Swapping residues one at a time in a nanobody against a RelE/ParE-family toxin

The target is a type II toxin-antitoxin system toxin of the RelE/ParE family, or possibly one domain of it. Such toxins are bacterial proteins normally held in check by a partner antitoxin.

Target sequence: MCAQVKRLIFRAAATADLRAIARSTRADWGDEQAATYVAALRLSIKSLLQFGQRFPQHEETHRGLRKMRSGHHLVFYLVADDVVEIVRILHERMDTGARLGE

The binder is a nanobody, a single antibody domain of 125 residues that reaches its target mainly through three loops, CDR1, CDR2 and CDR3.

Starting design: EVQLVESGGGLVEAGGSLRLSCVASGLTISNYDLAWFRQVPGQEREFVSHIFSKNGKTYYADSVKGRFTISRDNAKNAMYLQMNELKPDDTAVYYCAALGPDTVIVGEPDDGAFWGQGTQVTVSS

Predicted structure:
């Protein structure tokens, strides 16, 4: 029972997160490895259109919020109606409770 | 040439209402999903509202739910955003967008959507 085709939408904070990740991975790994990593991250996020309801809901501080791991990052998102909304993309070592509070 | 032209912005007091229009030429809006985004200088474009071309279902950002209503008029090749109970935090440039079936919107000018030039909404307290 897969989710229907949905529209994937980034919150402004998630767009900023993605840009920051692209910058930091380029600084750490160089252009080629960073492009590969970011492309894989984007594909993982796009897969949520089909499989977004497969991942467990996160802690109750953010009602309905789900989490998917991609590489060294956690993608936080909501599934509502025909929309998948990307809320934040945070490094696995961040204190996600504090970062998601806004 | 594809053009989306927003209009209806302006200065309004908090608690007031505005209706934005987006008129398209060079494309037929019934073939596209449609969206409104808004932007404050120095920030990323923020998703506001979306309407699916196929079934007309709508979706809203939490910050505007219950106050804003997206609609379209296929005969006029236009879409609209009715904004009620406006707050100072709604102050921004508002952009309309037309989205192909494979477009993934991240709020960037070259993300594969057609974008309007924007209309300023300013909400005074």
């Amino acid at each position: 029972m897969c989710a229907q085709v949905k529209r994937l939408i980034f919150r402004a904070a998630a767009t900023a997160d993605l840009r920051a990740i692209a910058r930091s991975t380029r600084a750490d790994w160089g252009d080629e490895q960073a492009a590969t990593y970011v492309a894989a991250l984007r594909l993982s996020i796009k897969s949520l259109l089909q499989f977004g309801q497969r991942f467990p809901q996160h802690e109750e501080t953010h009602r309905g919020l789900r989490k998917m791991r991609s590489g060294h990052h956690l993608v936080f998102y909501l599934v509502a109606d025909d929309v998948v909304e990307i809320v934040r993309i945070l490094h696995e070592r961040m204190d996600t409770g504090a970062r998601l509070g806004e | 040439e594809v053009q989306l032209v927003e209009s209806g912005g302006g200065l309004v007091e908090a608690g007031g209402s505005l209706r934005l229009s987006c008129v398209a030429s060079g494309l037929t809006i019934s073939n596209y999903d449609l969206a409104w985004f808004r932007q404050v200088p120095g920030q990323e474009r923020e998703f506001v509202s979306h309407i699916f071309s196929k079934n007309g279902k709508t979706y809203y950002a939490d910050s505007v739910k219950g106050r804003f209503t997206i609609s379209r008029d296929n005969a006029k090749n236009a879409m609209y955003l009715q904004m009620n109970e406006l707050k100072p935090d709604d102050t921004a440039v508002y952009y309309c967008a037309a989205l192909g079936p494979d477009t993934v919107i991240v709020g960037e000018p070259d993300d594969g959507a057609f974008w309007g030039q924007g209309t300023q909404v300013t909400v005074s307290s």

Residues are numbered sequentially along each chain. These effects were all computed: both the structures and the judgments of how well each interface holds are predictions, not measurements.

In its modelled pose, the starting design sat across a strand of the target running from R7 to F10, with the nearby strands around A80 to E85 on one side and the helix carrying A12 to R19 on the other. The target's R7 was the busiest point. The binder's D33 in CDR1 formed a salt bridge with it, H50 in CDR2 hydrogen-bonded to it, and L99, G100 and T103 in CDR3 all met it. Elsewhere in CDR2, F52 lay over R7, D82 and V83, K57 paired with D82, and Y59 reached A80, V83 and E85. In CDR3, V104 rested on L8, V106 on F10, and E108 paired with R19. Framework residues F47 and E44 touched I9 and the helix, with E44 also bridging to R19. Each step below made one swap in the running best, which at first was this starting design.

Step 1 was F52V, in CDR2. It was expected to reduce affinity strongly, so F52 stayed. The phenylalanine had covered the target's R7, D82 and V83, while the valine variant gave no pose reliable enough to read contacts from. A likely reason is size: valine is smaller and lacks the flat aromatic ring that can cover both an arginine and a valine.

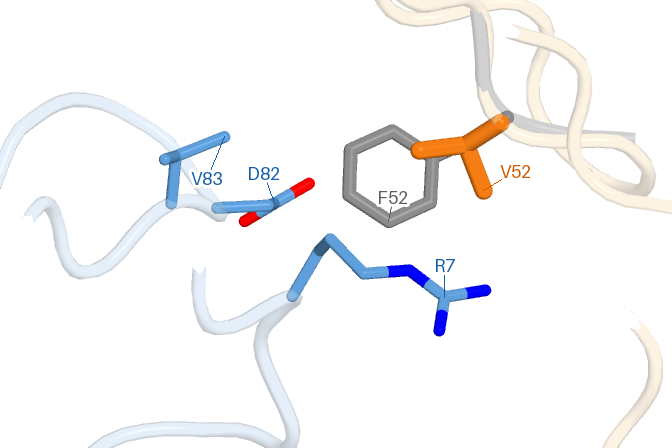
Step 1, F52V, laid onto the earlier design's pose: the old side chain is gray, the new one orange, and the target's R7, D82 and V83 are blue. Dashes in these pictures mark polar contacts in a single prediction; the text follows the consensus of the predictions, so the two can differ.

Step 2 was T103D, in CDR3. Here too a large loss of affinity was predicted, and T103 was kept. The threonine's backbone had hydrogen-bonded to the target's R7, and with aspartate the placement of the binder became uncertain. The contacts don't explain this well, since a negative charge near an arginine might have been thought helpful.

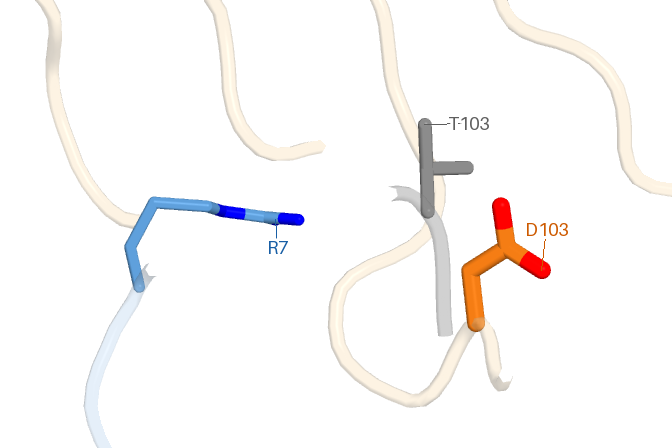
Step 2, T103D, laid onto the earlier design's pose, with the target's R7.

Step 3 was E108Y, near the end of CDR3. Predicted affinity was essentially unchanged, so the swap was not carried forward. The glutamate had held a salt bridge with the target's R19; the tyrosine gave that up and instead lay against T15, L18 and R19. The broader contact of an aromatic ring may have roughly paid for the lost charge pairing.

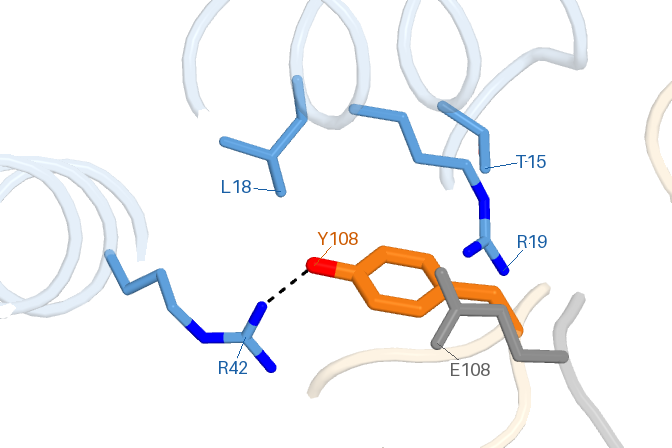
Step 3, E108Y, with the target's T15, L18, R19 and R42.

Step 4 was I105L, also in CDR3. The swap was expected to reduce affinity, and I105 remained. The isoleucine had made only light contact with the target's L8, I9 and F10, and the leucine variant had no dependable pose. Both side chains are greasy and equal in size, differing only in where they branch, so the contacts offer no clear reason.

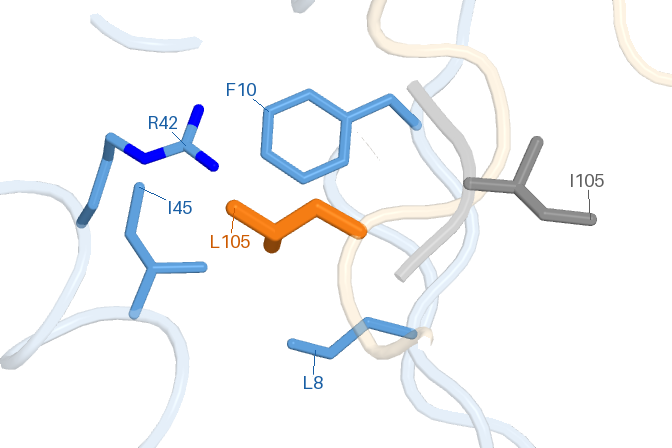
Step 4, I105L, with the target's L8, F10, R42 and I45.

Step 5 was Y59R, in CDR2. Affinity was predicted to fall sharply, and the running best did not change. The tyrosine had rested on the target's A80 and V83 and hydrogen-bonded to E85. Arginine could in principle pair with E85, yet no trustworthy pose emerged. Losing the aromatic ring from the greasy patch of A80 and V83 may have cost more than a new charge could return.

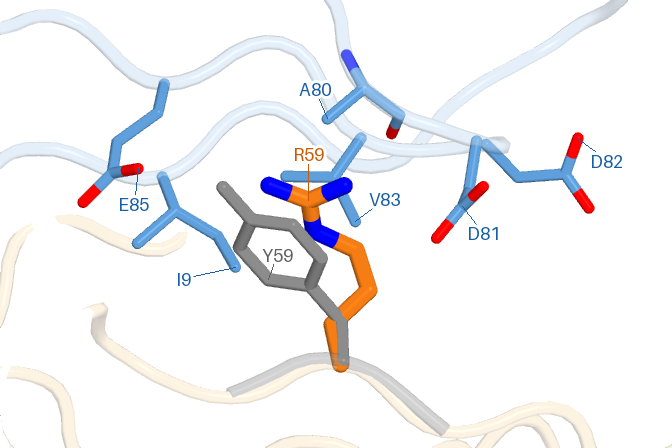
Step 5, Y59R, laid onto the earlier design's pose, with the target's I9, A80, D81, D82, V83 and E85.

Step 6 returned to CDR2 with F52G. It was expected to reduce affinity by a large margin, so F52 was retained. Glycine has no side chain to replace the phenylalanine's cover over the target's R7, D82 and V83, and the modelled placement was again unreliable. As with valine at this position, the probable cause is lost contact area.

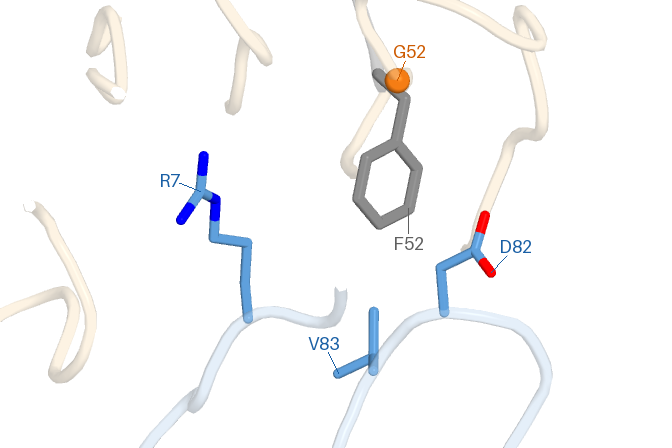
Step 6, F52G, with the target's R7, D82 and V83.

Step 7 was V104R, in CDR3. The prediction was a severe drop in affinity, and V104 stayed in place. The valine had sat against the target's L8; with arginine, the model could not place the binder with confidence. A long, charged side chain probably fits poorly where a small greasy one had met a leucine.

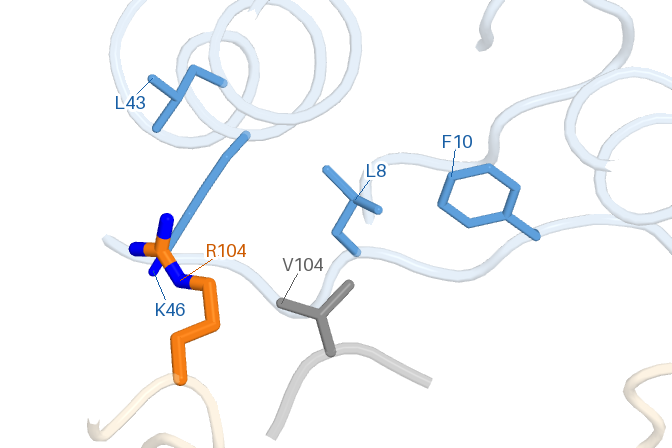
Step 7, V104R, laid onto the earlier design's pose, with the target's L8, F10, L43 and K46.

Step 8 was H50L, in CDR2. It was expected to enhance affinity greatly, and the design carrying H50L became the running best. The histidine had both touched the target's R7 and hydrogen-bonded to it; the leucine kept only the touch. The pose shifted, however. The binder's D33 gained a hydrogen bond to Q4, F52 also reached Q4, and the side chain of K54 hydrogen-bonded to the backbone of C2, while K57 lost its salt bridge with D82. The improvement may therefore owe more to the resettled loops than to leucine's own contact.

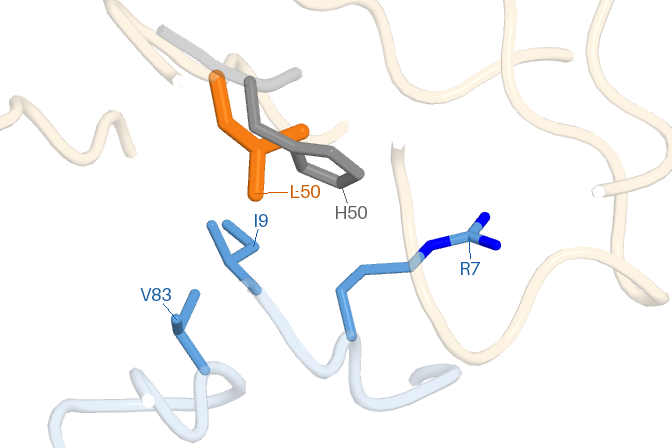
Step 8, H50L, with the target's R7, I9 and V83.

Step 9 tried the same position again with L50F. Predicted affinity dropped far below that of the running best, so L50 was kept. Phenylalanine still lay against the target's R7, but the hydrogen bonds from D33 to Q4 and from K54 to the backbone of C2 disappeared. The bulkier ring may have held the neighbouring loops away from the positions they had taken with leucine.

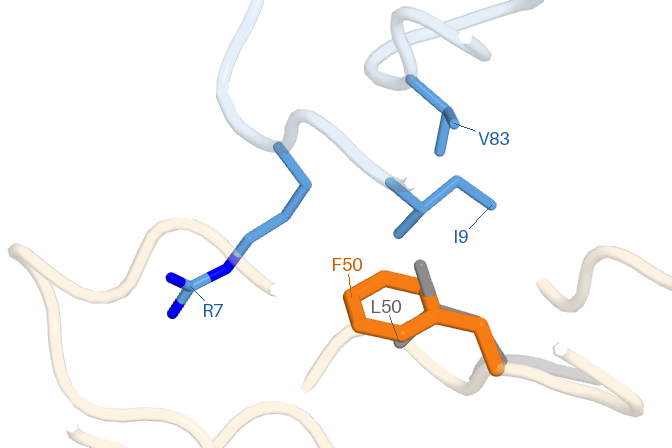
Step 9, L50F, with the target's R7, I9 and V83.

Step 10 was T103S, in CDR3. Affinity was expected to stay about the same, and the swap was not adopted. The backbone hydrogen bond to the target's R7 survived, and the binder's V104 picked up a contact with L49. Because the bond belongs to the backbone, exchanging one small polar side chain for another would plausibly matter little.

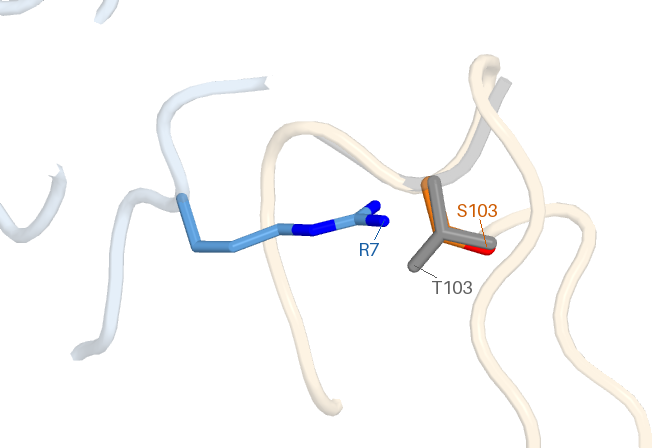
Step 10, T103S, with the target's R7.

Step 11 was V104L, in CDR3. It was expected to enhance affinity, and it joined H50L in the running best, which now carried H50L + V104L. The hydrogen bond between the backbones of this residue and the target's L8 was kept, and the leucine also lay against L49. The longer greasy side chain probably reached a greasy neighbour that valine had not.

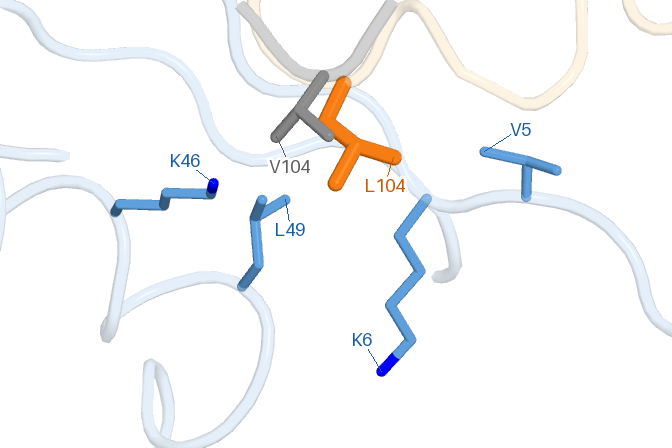
Step 11, V104L, with the target's V5, K6, K46 and L49.

Step 12 was D33Y, in CDR1. It was expected to reduce affinity heavily, and D33 was kept. The aspartate had touched the target's R7 and formed a salt bridge with it. Tyrosine lay against A35 and A39 instead, in a different pose altogether. Tyrosine carries no negative charge to pair with the arginine, which may be why the original placement was not held.

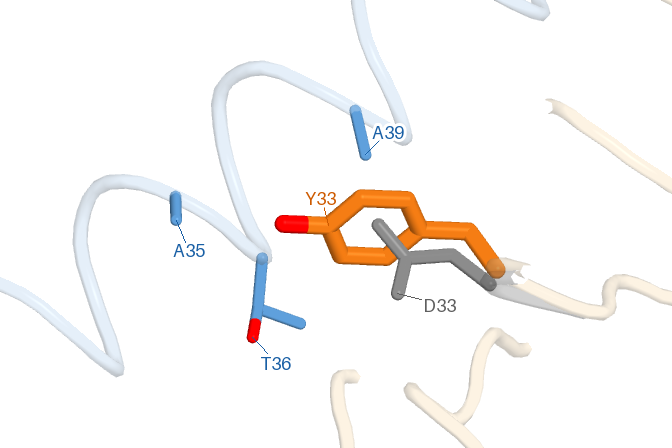
Step 12, D33Y, with the old binder laid onto the new pose and the target's A35, T36 and A39.

Step 13 tried I105L again, this time in the H50L + V104L background. A large loss of affinity was predicted, leaving the running best as it was. The isoleucine had rested on the target's L8 and F10; the leucine met L8 and K46. The pose shifted, and contacts elsewhere went with it: the binder's E46 left A12, Y59 no longer lay against E85, and D62 lost its salt bridge with R11. The different branching may have disturbed the fit, though the contacts do not prove it.

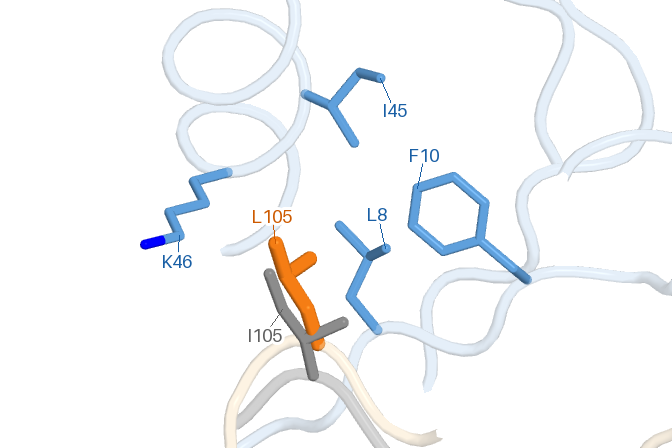
Step 13, I105L in the newer background, with the target's L8, F10, I45 and K46.

Step 14 was E108N, in CDR3. The swap was expected to reduce affinity, so E108 remained. In the running best this glutamate formed a salt bridge with the target's R42, whereas the asparagine made no lasting contact. Asparagine is polar but uncharged, so the pairing with arginine was lost, and unlike the tyrosine tried here earlier it brought no broad surface in exchange.

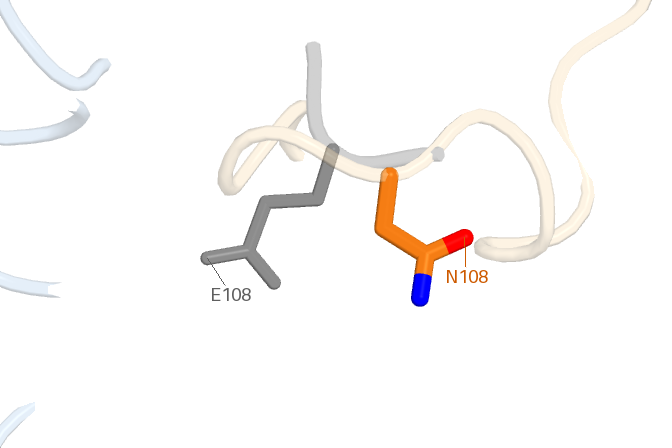
Step 14, E108N, with the old binder laid onto the new pose; no target residue lies close enough to be drawn.

Step 15 was D33E, in CDR1. Affinity was expected to be much reduced, and D33 stayed. This happened even though the glutamate still touched the target's R7 and kept a salt bridge with it. What vanished was the hydrogen bond from the binder's K54 to the backbone of C2. Glutamate has the same charge but is longer, and that extra length may have upset the surrounding fit.

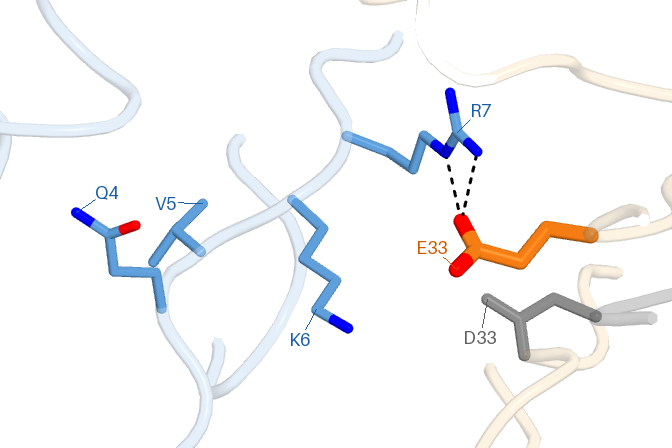
Step 15, D33E, with the target's Q4, V5, K6 and R7.

Step 16 was V106P, in CDR3. The swap was expected to reduce affinity greatly, and V106 was retained. The valine had rested on the target's R7 and I9, and its backbone hydrogen-bonded with that of L8. Proline sat against T15 in a different pose. Its rigid ring restricts the backbone, which probably suits poorly a position whose backbone takes part in the binding.

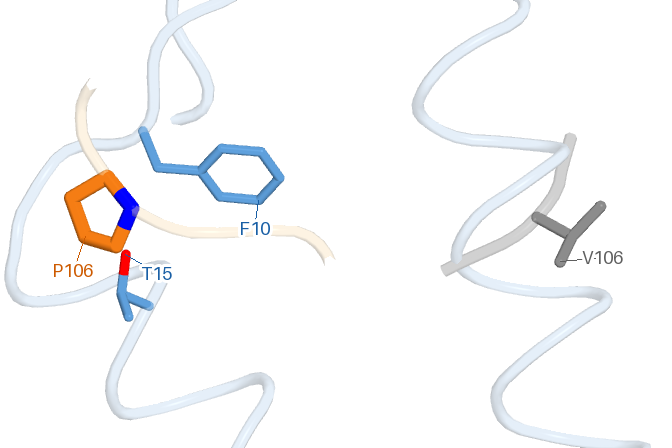
Step 16, V106P, with the old binder laid onto the new pose and the target's F10 and T15.

Step 17 was V106L, at the same position. Again affinity was predicted to fall steeply, and the valine was kept. Leucine lay against the target's F10 rather than R7 and I9, and the backbone hydrogen bond with L8 was gone. The binder's E46 also lost A12, K54 lost the backbone of C2, and Y59 lost its contact with E85. Leucine is greasy too, so its greater bulk is the more plausible problem.

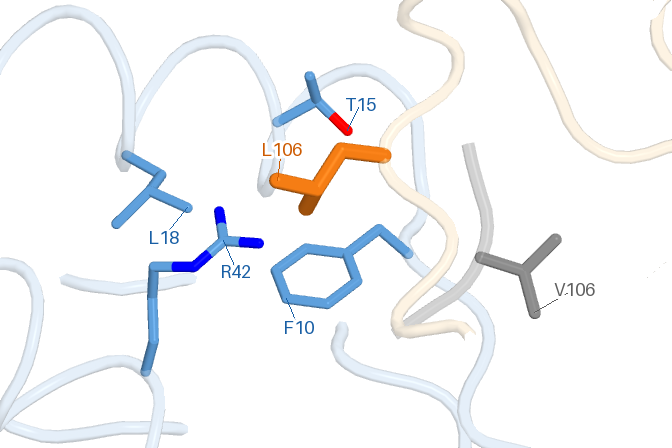
Step 17, V106L, with the old binder laid onto the new pose and the target's F10, T15, L18 and R42.

Step 18 was Y59V, in CDR2. The expected effect was a marked reduction in affinity, so Y59 stayed. The tyrosine had lain against the target's A80, V83 and E85 and hydrogen-bonded to E85; the valine variant yielded no pose worth reading in detail. Valine is greasy but has neither the ring nor the polar group, so it could replace only part of what tyrosine did.

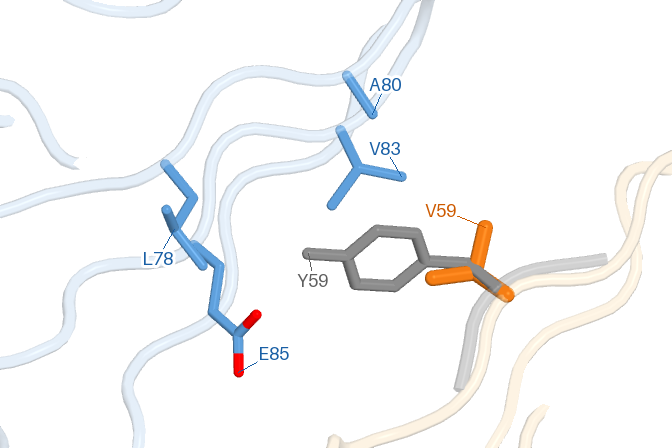
Step 18, Y59V, laid onto the earlier design's pose, with the target's L78, A80, V83 and E85.

Step 19 was L99Q, in CDR3. It was expected to reduce affinity substantially, and L99 was kept. The leucine had touched the target's R7 while its backbone hydrogen-bonded to the same residue. With glutamine, the model found no placement it could support. Exchanging a greasy side chain for a polar one may have weakened the contact with the arginine.

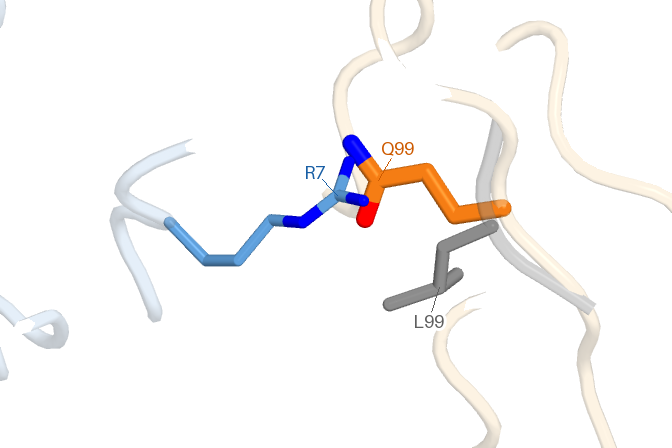
Step 19, L99Q, laid onto the earlier design's pose, with the target's R7.

The overall best was therefore the starting design with H50L + V104L, expected to bind far more strongly than the start, though its modelled interface is only moderately confident.

Final design: EVQLVESGGGLVEAGGSLRLSCVASGLTISNYDLAWFRQVPGQEREFVSLIFSKNGKTYYADSVKGRFTISRDNAKNAMYLQMNELKPDDTAVYYCAALGPDTLIVGEPDDGAFWGQGTQVTVSS

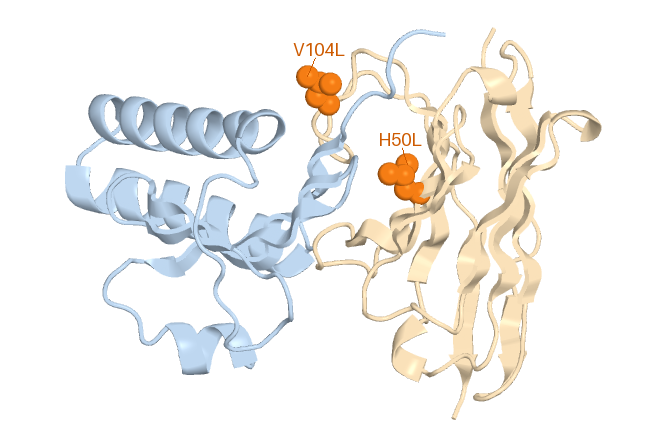
The whole final complex, with the target in pale blue, the binder in pale orange, and the swapped side chains L50 and L104 as orange spheres.

What the predictions favor against this target is a binder built around its R7. They favor an aspartate at binder position 33: tyrosine lost the charge pairing there, and glutamate kept it yet still fared much worse, so charge alone is not enough. At position 50, a medium-sized greasy leucine was preferred to both histidine and phenylalanine. Position 99 also favored leucine over polar glutamine. Position 103 meets R7 through its backbone and accepted threonine or serine about equally, but not aspartate.

Over the neighbouring strands, the predictions favor large aromatic side chains in CDR2. Phenylalanine at 52 covers R7, D82 and V83 and now Q4, and neither valine nor glycine could stand in for it. Tyrosine at 59 combines a ring for A80 and V83 with a hydrogen bond to E85, which neither arginine nor valine matched.

Along L8 to F10, CDR3 wants greasy side chains of particular shapes. Leucine suits 104, where it also reaches L49, and arginine is best avoided. Isoleucine suits 105, where leucine did worse in both backgrounds, for reasons that remain unclear. Valine suits 106, where leucine and proline both lost the backbone bond to L8. At 108, glutamate can pair with a target arginine; tyrosine did about as well in the starting design, but asparagine did worse in the later one.

Other modelled contacts, such as the binder's E44 with R19, K57 with D81 and D62 with R11, suggest that negative charges suit the target's arginines and positive ones its aspartates. None of those binder positions was varied, so their importance remains untested. The broader caution is to avoid judging a swap by its own contact alone: several losses, and the large gain at position 50, came with changes elsewhere in the interface.